The target is the heme-degrading monooxygenase HmoA, with this sequence: MVTVGMYYDVIPEKTTLFTAKFQEVIELMKTIEGHKSSFLYQRVDDPHSFAVLSEWSDQQAFLDFIRSDTFRQVTTWGREQILRSMPKHKIYPRSEDLGRPS

The starting design is an 83-residue helical minibinder: GYTREELMLEIALRAWNLAIGIANGLYNEEMDRNMRRLVDLFRQVSEEEREEARQMAEEFAEMAEDNGNDFMARQFRRHRRSL

In silico complex, binder last:
Amino acid sequence: MVTVGMYYDVIPEKTTLFTAKFQEVIELMKTIEGHKSSFLYQRVDDPHSFAVLSEWSDQQAFLDFIRSDTFRQVTTWGREQILRSMPKHKIYPRSEDLGRPS
Amino acid sequence: GYTREELMLEIALRAWNLAIGIANGLYNEEMDRNMRRLVDLFRQVSEEEREEARQMAEEFAEMAEDNGNDFMARQFRRHRRSL
């Protein structure tokens, strides 16, 4: 199981559009093999900062989604600028990430 | 050292971030830094895994074109050719 955090810095006037677009993404991800859950979080002290925490069965399932036509359709929403900076990500560590594989 | 799976996941996430930036018309020093890091990660893949990386680079180039960013599409294809 893999947990991925995606962090978005949204243009203040576009917060409603962002949440609407993300709900579309969540509904599409529910149809993808290996997707477990996705939740949208909003930062209390900076309400234009969002995080999406997603759980996937394994890394390959997430990689397959990123490479899919479904993903490309979702990301074409960029004809309207919604973000003010590049998204950031964090892969939440597994125990093996604290030690190096041989 | 990264496992193969860790390296490929990091590549995918950085490519996702670049694709979203392209979709939003963002170009700044942060995007440039992420692109250079992505190139460095691609150079670390084994030969068996490089064909998958080439395919991923082409898919992201196509996304850049679809969002009107021909410069980024050319950069992704340049790096695909270097793999």

The site has a helical side, including target F62, I66, R67, F71 and R72, and a side where a loop runs into a strand, from target L83 through M86 and P87 to H89 and I91. Binder helix 1 contacts both sides, helix 2 meets target M86 and K88, and helix 3 presents acidic side chains to target R67 and R72. Every structure and binding outcome here is a computational prediction, not a measurement.

Trial 1 makes the swap G1N at the binder's N-terminus and leaves the predicted stability of the complex about unchanged. Neither residue holds a lasting contact with the target. The start remains the working design, the best so far, on which each trial is built and against which it is judged.

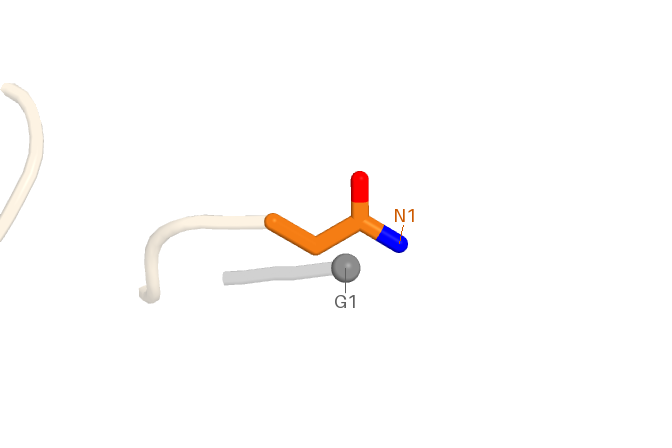
G1N, with the old side chain gray and the new one orange; target residues, blue in close-ups, are too distant to be drawn here. Throughout, dashed lines are the polar contacts of just the one model drawn; the text follows the consensus of the predictions, so the two can differ.

Trial 2 applies E59K in helix 3 and is predicted to be binding-neutral. The glutamate forms a salt bridge with target R67, whereas the lysine pairs with target D69. Having a partner of either charge nearby may explain why the reversal is tolerated. The swap is not kept.

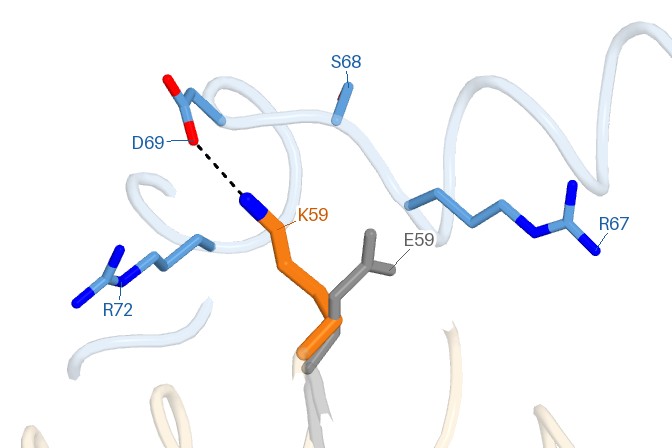
E59K, with target R67, S68, D69 and R72.

In trial 3, N17L in helix 1 reduces predicted target engagement and is dropped. The asparagine hydrogen-bonds to target H89 and the backbone of target P87. A leucine side chain can make neither bond, a plausible cost, though the variant has no reliable bound pose in which to check this.

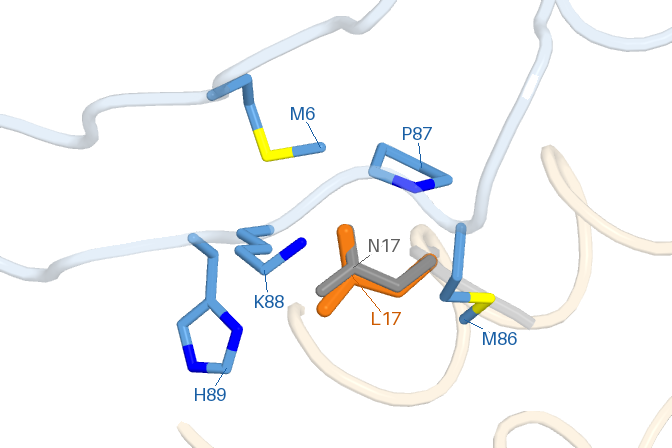
N17L, with target M6 and M86 through H89.

For trial 4, E52W in helix 3, the prediction is no real difference, and the working design stands. A salt bridge with target R67 gives way to a glancing contact, which suggests that this charge pair is dispensable.

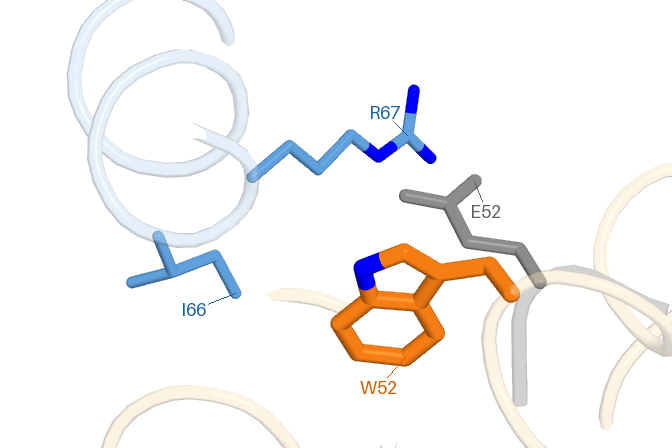
E52W, with target I66 and R67 and the old binder laid onto the new pose.

Trial 5, I22G in helix 1, greatly stabilizes the modelled complex and gives a new working design. Neither residue contacts the target steadily, so direct contacts do not explain the gain. Elsewhere, binder L13 trades target V4 for M6 and I66, binder W16 gains target W77, and binder N24 loses its packing against target L83. Removing a bulky side chain may let helix 1 settle differently against this hydrophobic surface.

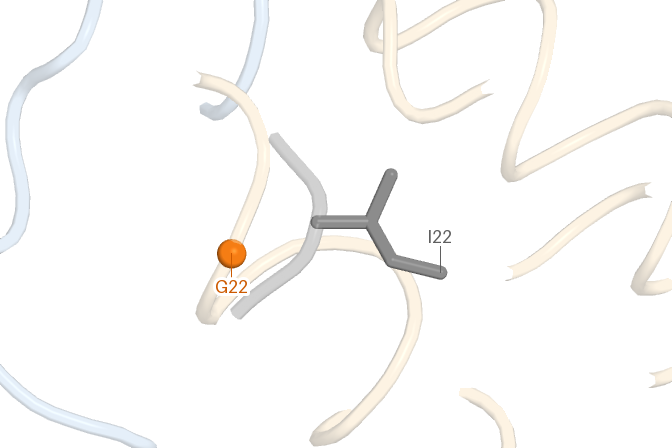
I22G, with the old binder laid onto the new pose and no target residue near enough to draw.

Trial 6 combines E6D and E10I in helix 1 with D66E in helix 3, and strongly disfavors predicted binding. In the working design, binder E6 makes a backbone hydrogen bond with target Q59, binder E10 hydrogen-bonds to target H89, and binder D66 pairs with target R72. Isoleucine removes a polar group, while the other swaps keep the charge and alter the reach. The variant cannot be placed with confidence and is rejected, with no single swap identifiable as the cause.

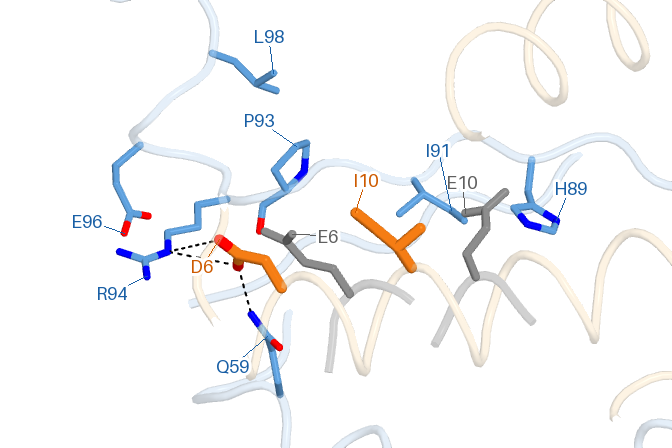
E6D and E10I, with target residues including Q59, H89 and I91.

With E59M in helix 3, trial 7 lowers predicted engagement and is not kept. Methionine rests against target I66 and R67 but gives up the salt bridge to R67, and binder A12 and L13 lose contact with target I66. Since lysine is tolerated here in the starting design, the position may prefer a side chain that can find a charged partner.

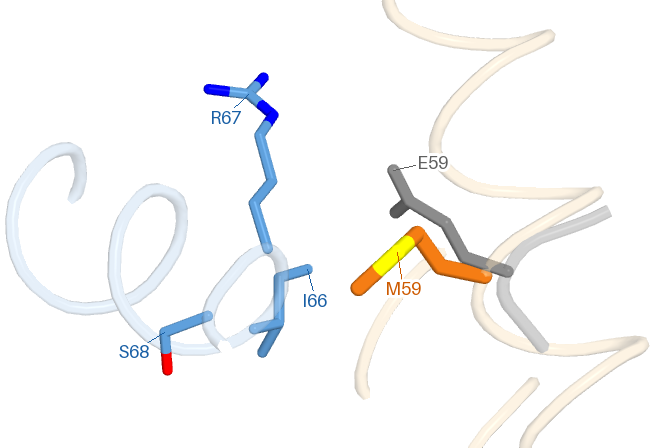
E59M, with target I66, R67 and S68.

For trial 8, W16L and N17L in helix 1 with Q44P in helix 2, the computed call is far worse, and the set is discarded. No dependable pose emerges. The swaps remove the large ring lying against target M6, F71, T75 and W77, repeat the unfavorable leucine at binder position 17, and put proline into a helix. Binder Q44 has no steady target contact, but proline there could disturb the fold. The share of each swap is unknown.

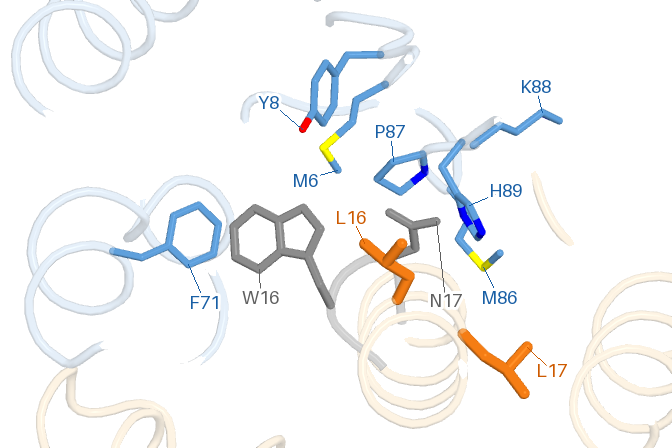
W16L and N17L laid onto the earlier design's pose, with target residues including M6, F71, P87 and H89.

Trial 9, D66A in helix 3, leaves the modelled complex about as stable as before and is not adopted. The salt bridge with target R72 disappears, while the backbone hydrogen bond to target R79 survives, as it needs no particular side chain. Binder W16 also gains a hydrogen bond to target Y8. The charge at binder position 66 appears optional.

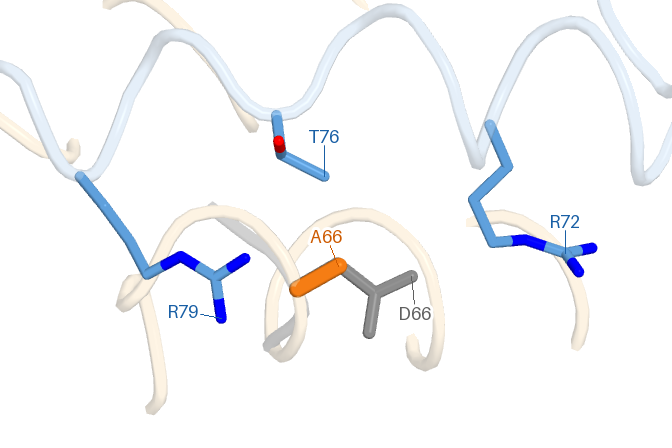
D66A, with target R72, T76 and R79.

Applied to the working design in trial 10, F60E in helix 3 heavily disfavors predicted binding and is rejected. The phenylalanine only grazes target I66 and R67, too little to explain why the variant lacks a reliable pose. The ring may support the binder's own hydrophobic packing, where a charge would be costly.

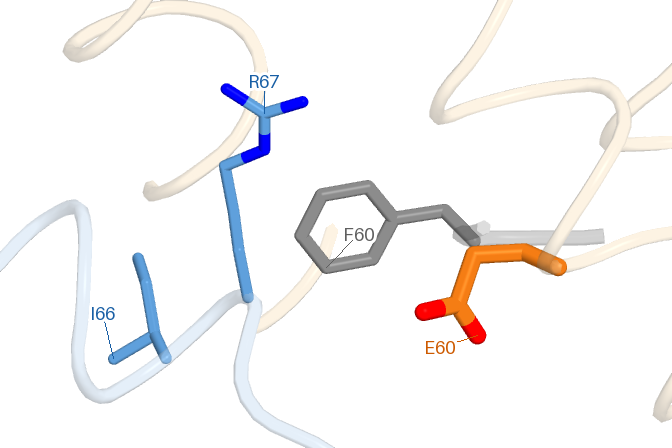
F60E laid onto the earlier design's pose, with target I66 and R67.

Trial 11 joins Y2T in the N-terminal loop to I20K and A23K in helix 1, and predicted engagement falls sharply. Beforehand, binder I20 sits against target L83 and P87, binder A23 meets target G78, and binder Y2 just brushes target S102. Long, charged lysines probably suit those close nonpolar contacts poorly, but the variant's pose is uncertain and the swaps are not separated. None is kept.

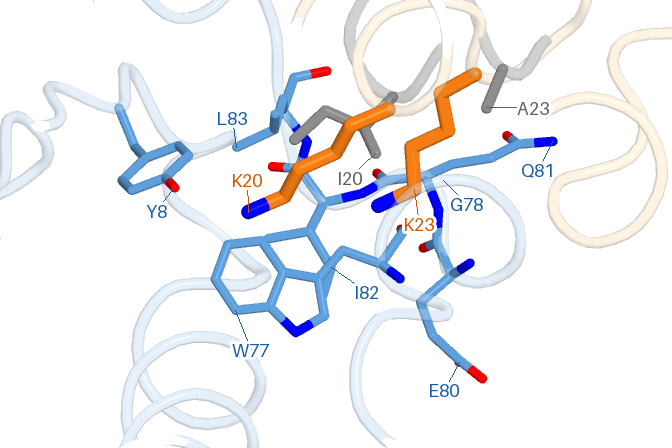
I20K and A23K laid onto the earlier design's pose, with target residues including W77, G78 and L83.

For trial 12, Q55M in helix 3, the prediction is essentially a tie, so glutamine stays. Both side chains merely skim target R67, and polarity seems to matter little at this edge of the interface.

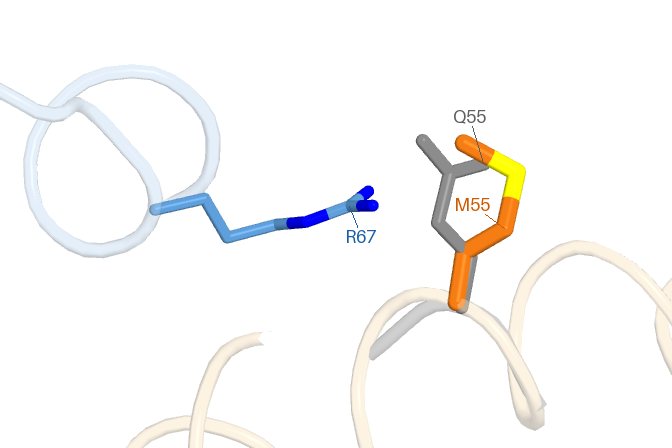
Q55M, with target R67.

Trial 13, R14T in helix 1, stabilizes the predicted complex and joins I22G in the working design. Both residues have only marginal contact with target H89, so the effect is probably indirect. Binder M8 now reaches target L63 and binder W16 hydrogen-bonds to target Y8, while packing is lost between binder E10 and target H89 and between binder N34 and target M86.

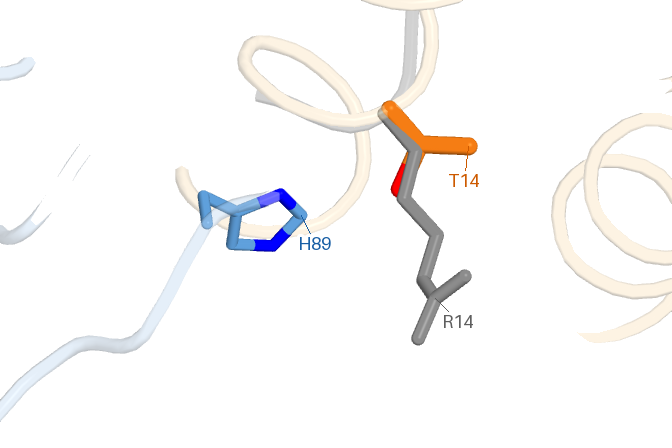
R14T, with target H89.

Trial 14 applies L9T in helix 1, L26D in the following loop and N34Y in helix 2, which together favor predicted binding. Threonine keeps the leucine's contacts with target Q59, F62 and I91, loses L63 and adds a hydrogen bond to Q59. Aspartate gives up contact with target R84 and S85. Tyrosine lies against target M86, which the shorter asparagine hardly reaches, and hydrogen-bonds to the backbone of target P87. The new bonds may outweigh the lost packing, but the credit belongs to the set, and all three swaps are carried forward.

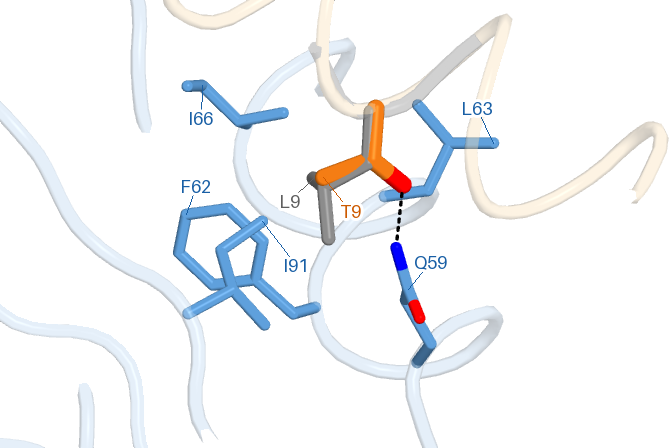
L9T, with target Q59, F62, L63, I66 and I91.

In trial 15, G22F in helix 1, N67Q in helix 3 and G68D in the loop beyond reduce modelled engagement and are dropped. Binder N67 hydrogen-bonds to the backbone of target T75, W77 and G78, whereas the longer glutamine retains only the bond to T75. Neither binder F22 nor D68 finds a steady target partner. The lost bonds or the return of bulk at binder position 22 could each contribute.

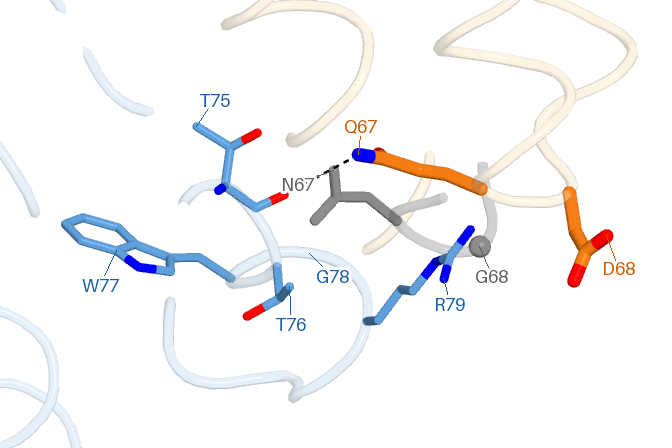
N67Q and G68D, with target T75 through R79.

For trial 16, N17F in helix 1 with D66Q and N67W in helix 3, the computed call is about even, and the working design stands. Hydrogen bonds to target H89 and the backbone around target W77 are lost, as is binder D66's salt bridge with target R72. In exchange, the phenylalanine contacts target M6, P87, K88 and H89, and the tryptophan lies against target T75 and R79. Aromatic packing may compensate for the polar losses, so trial 3 does not mean that binder position 17 must be polar.

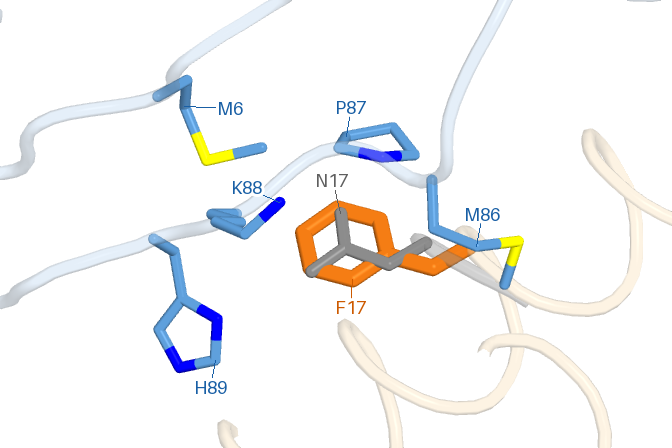
N17F, with target M6 and M86 through H89.

Trial 17, W16I in helix 1, leaves the predicted stability of the complex much the same and is not kept. Isoleucine retains target I66 and F71 but no longer reaches T75 or W77. Meanwhile binder A12 gains target I66, and binder N17 bonds to the backbone of target P87. A smaller hydrophobic residue seems sufficient here, perhaps helped by these adjustments.

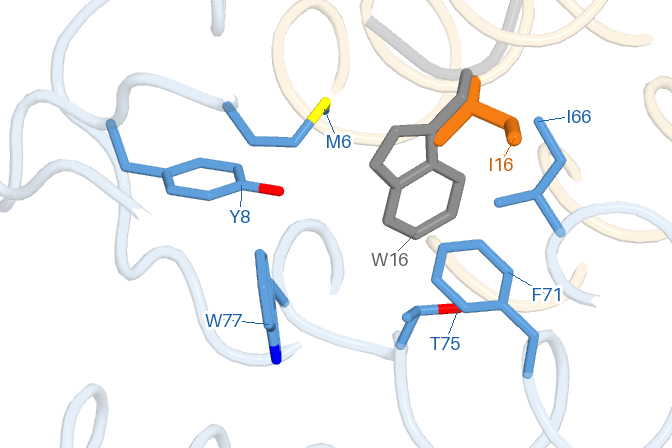
W16I, with target M6, Y8, I66, F71, T75 and W77.

Applied in trial 18, Y27F in the loop after helix 1 is binding-neutral in the prediction. The tyrosine has no steady target contact, while phenylalanine, lacking the hydroxyl, settles against target R84, S85 and M86. Binder N24 also gains hydrogen bonds to the backbone of target Q81 and I82. Added contacts need not improve a design, and the swap is left out.

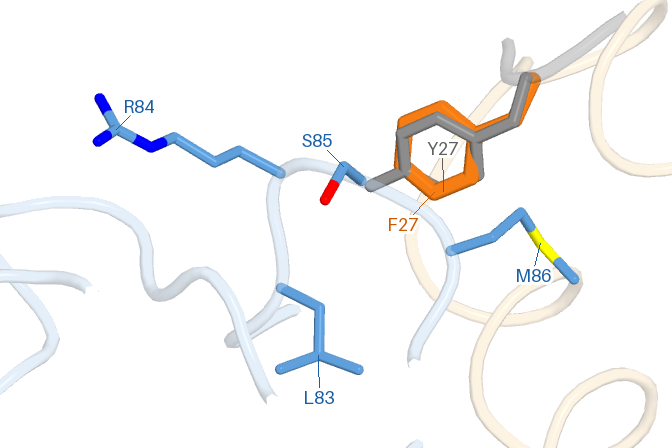
Y27F, with target L83, R84, S85 and M86.

In trial 19, E6H in helix 1 gives predicted engagement comparable to the working design and is not adopted. The glutamate scarcely meets target Q59, whereas histidine hydrogen-bonds to it and touches target S95. The contacts do not explain the lack of a gain.

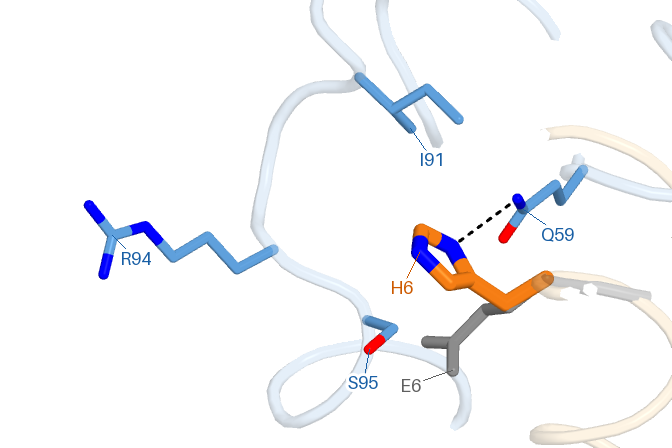
E6H, with target Q59, I91, R94 and S95.

The best design overall is that of trial 14, carrying L9T, R14T, I22G, L26D and N34Y. It is predicted to bind far better than the start, and its interface is modelled with confidence.

Its sequence is: GYTREELMTEIALTAWNLAIGGANGDYNEEMDRYMRRLVDLFRQVSEEEREEARQMAEEFAEMAEDNGNDFMARQFRRHRRSL

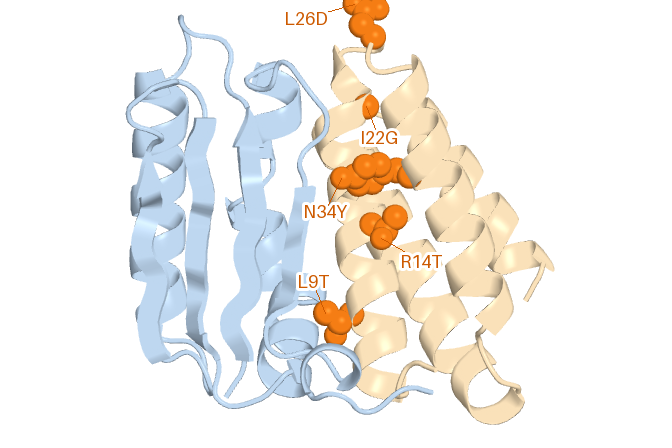
The whole final complex, with the target pale blue, the binder pale orange and side chains that differ from the start as orange spheres.

Against HmoA, the predictions favor a binder helix with a hydrophobic face: L13 against target M6, F62, I66 and I91, tryptophan or isoleucine at 16 against target I66 and F71, and I20 against target W77, L83 and P87. Polar binder residues flank this face, with T9 bonding to target Q59 and E10 and N17 to target H89. Glycine at binder position 22 and threonine at 14 are favored, apparently indirectly, and Y34, from the same favorable set as T9, covers target M86.

On binder helix 3, the predictions favor keeping F60, a charged residue at 59, and N67 bonded to the target backbone, although aromatics at 17 and 67 are tolerated together alongside D66Q. The salt bridges from binder positions 52 and 66 can each be spared. The single swaps to avoid are N17L, E59M and especially F60E. Lysines at binder positions 20 and 23, isoleucine at 10, phenylalanine at 22 and proline in helix 2 also warrant caution, though the predictions against them come only from combined swaps.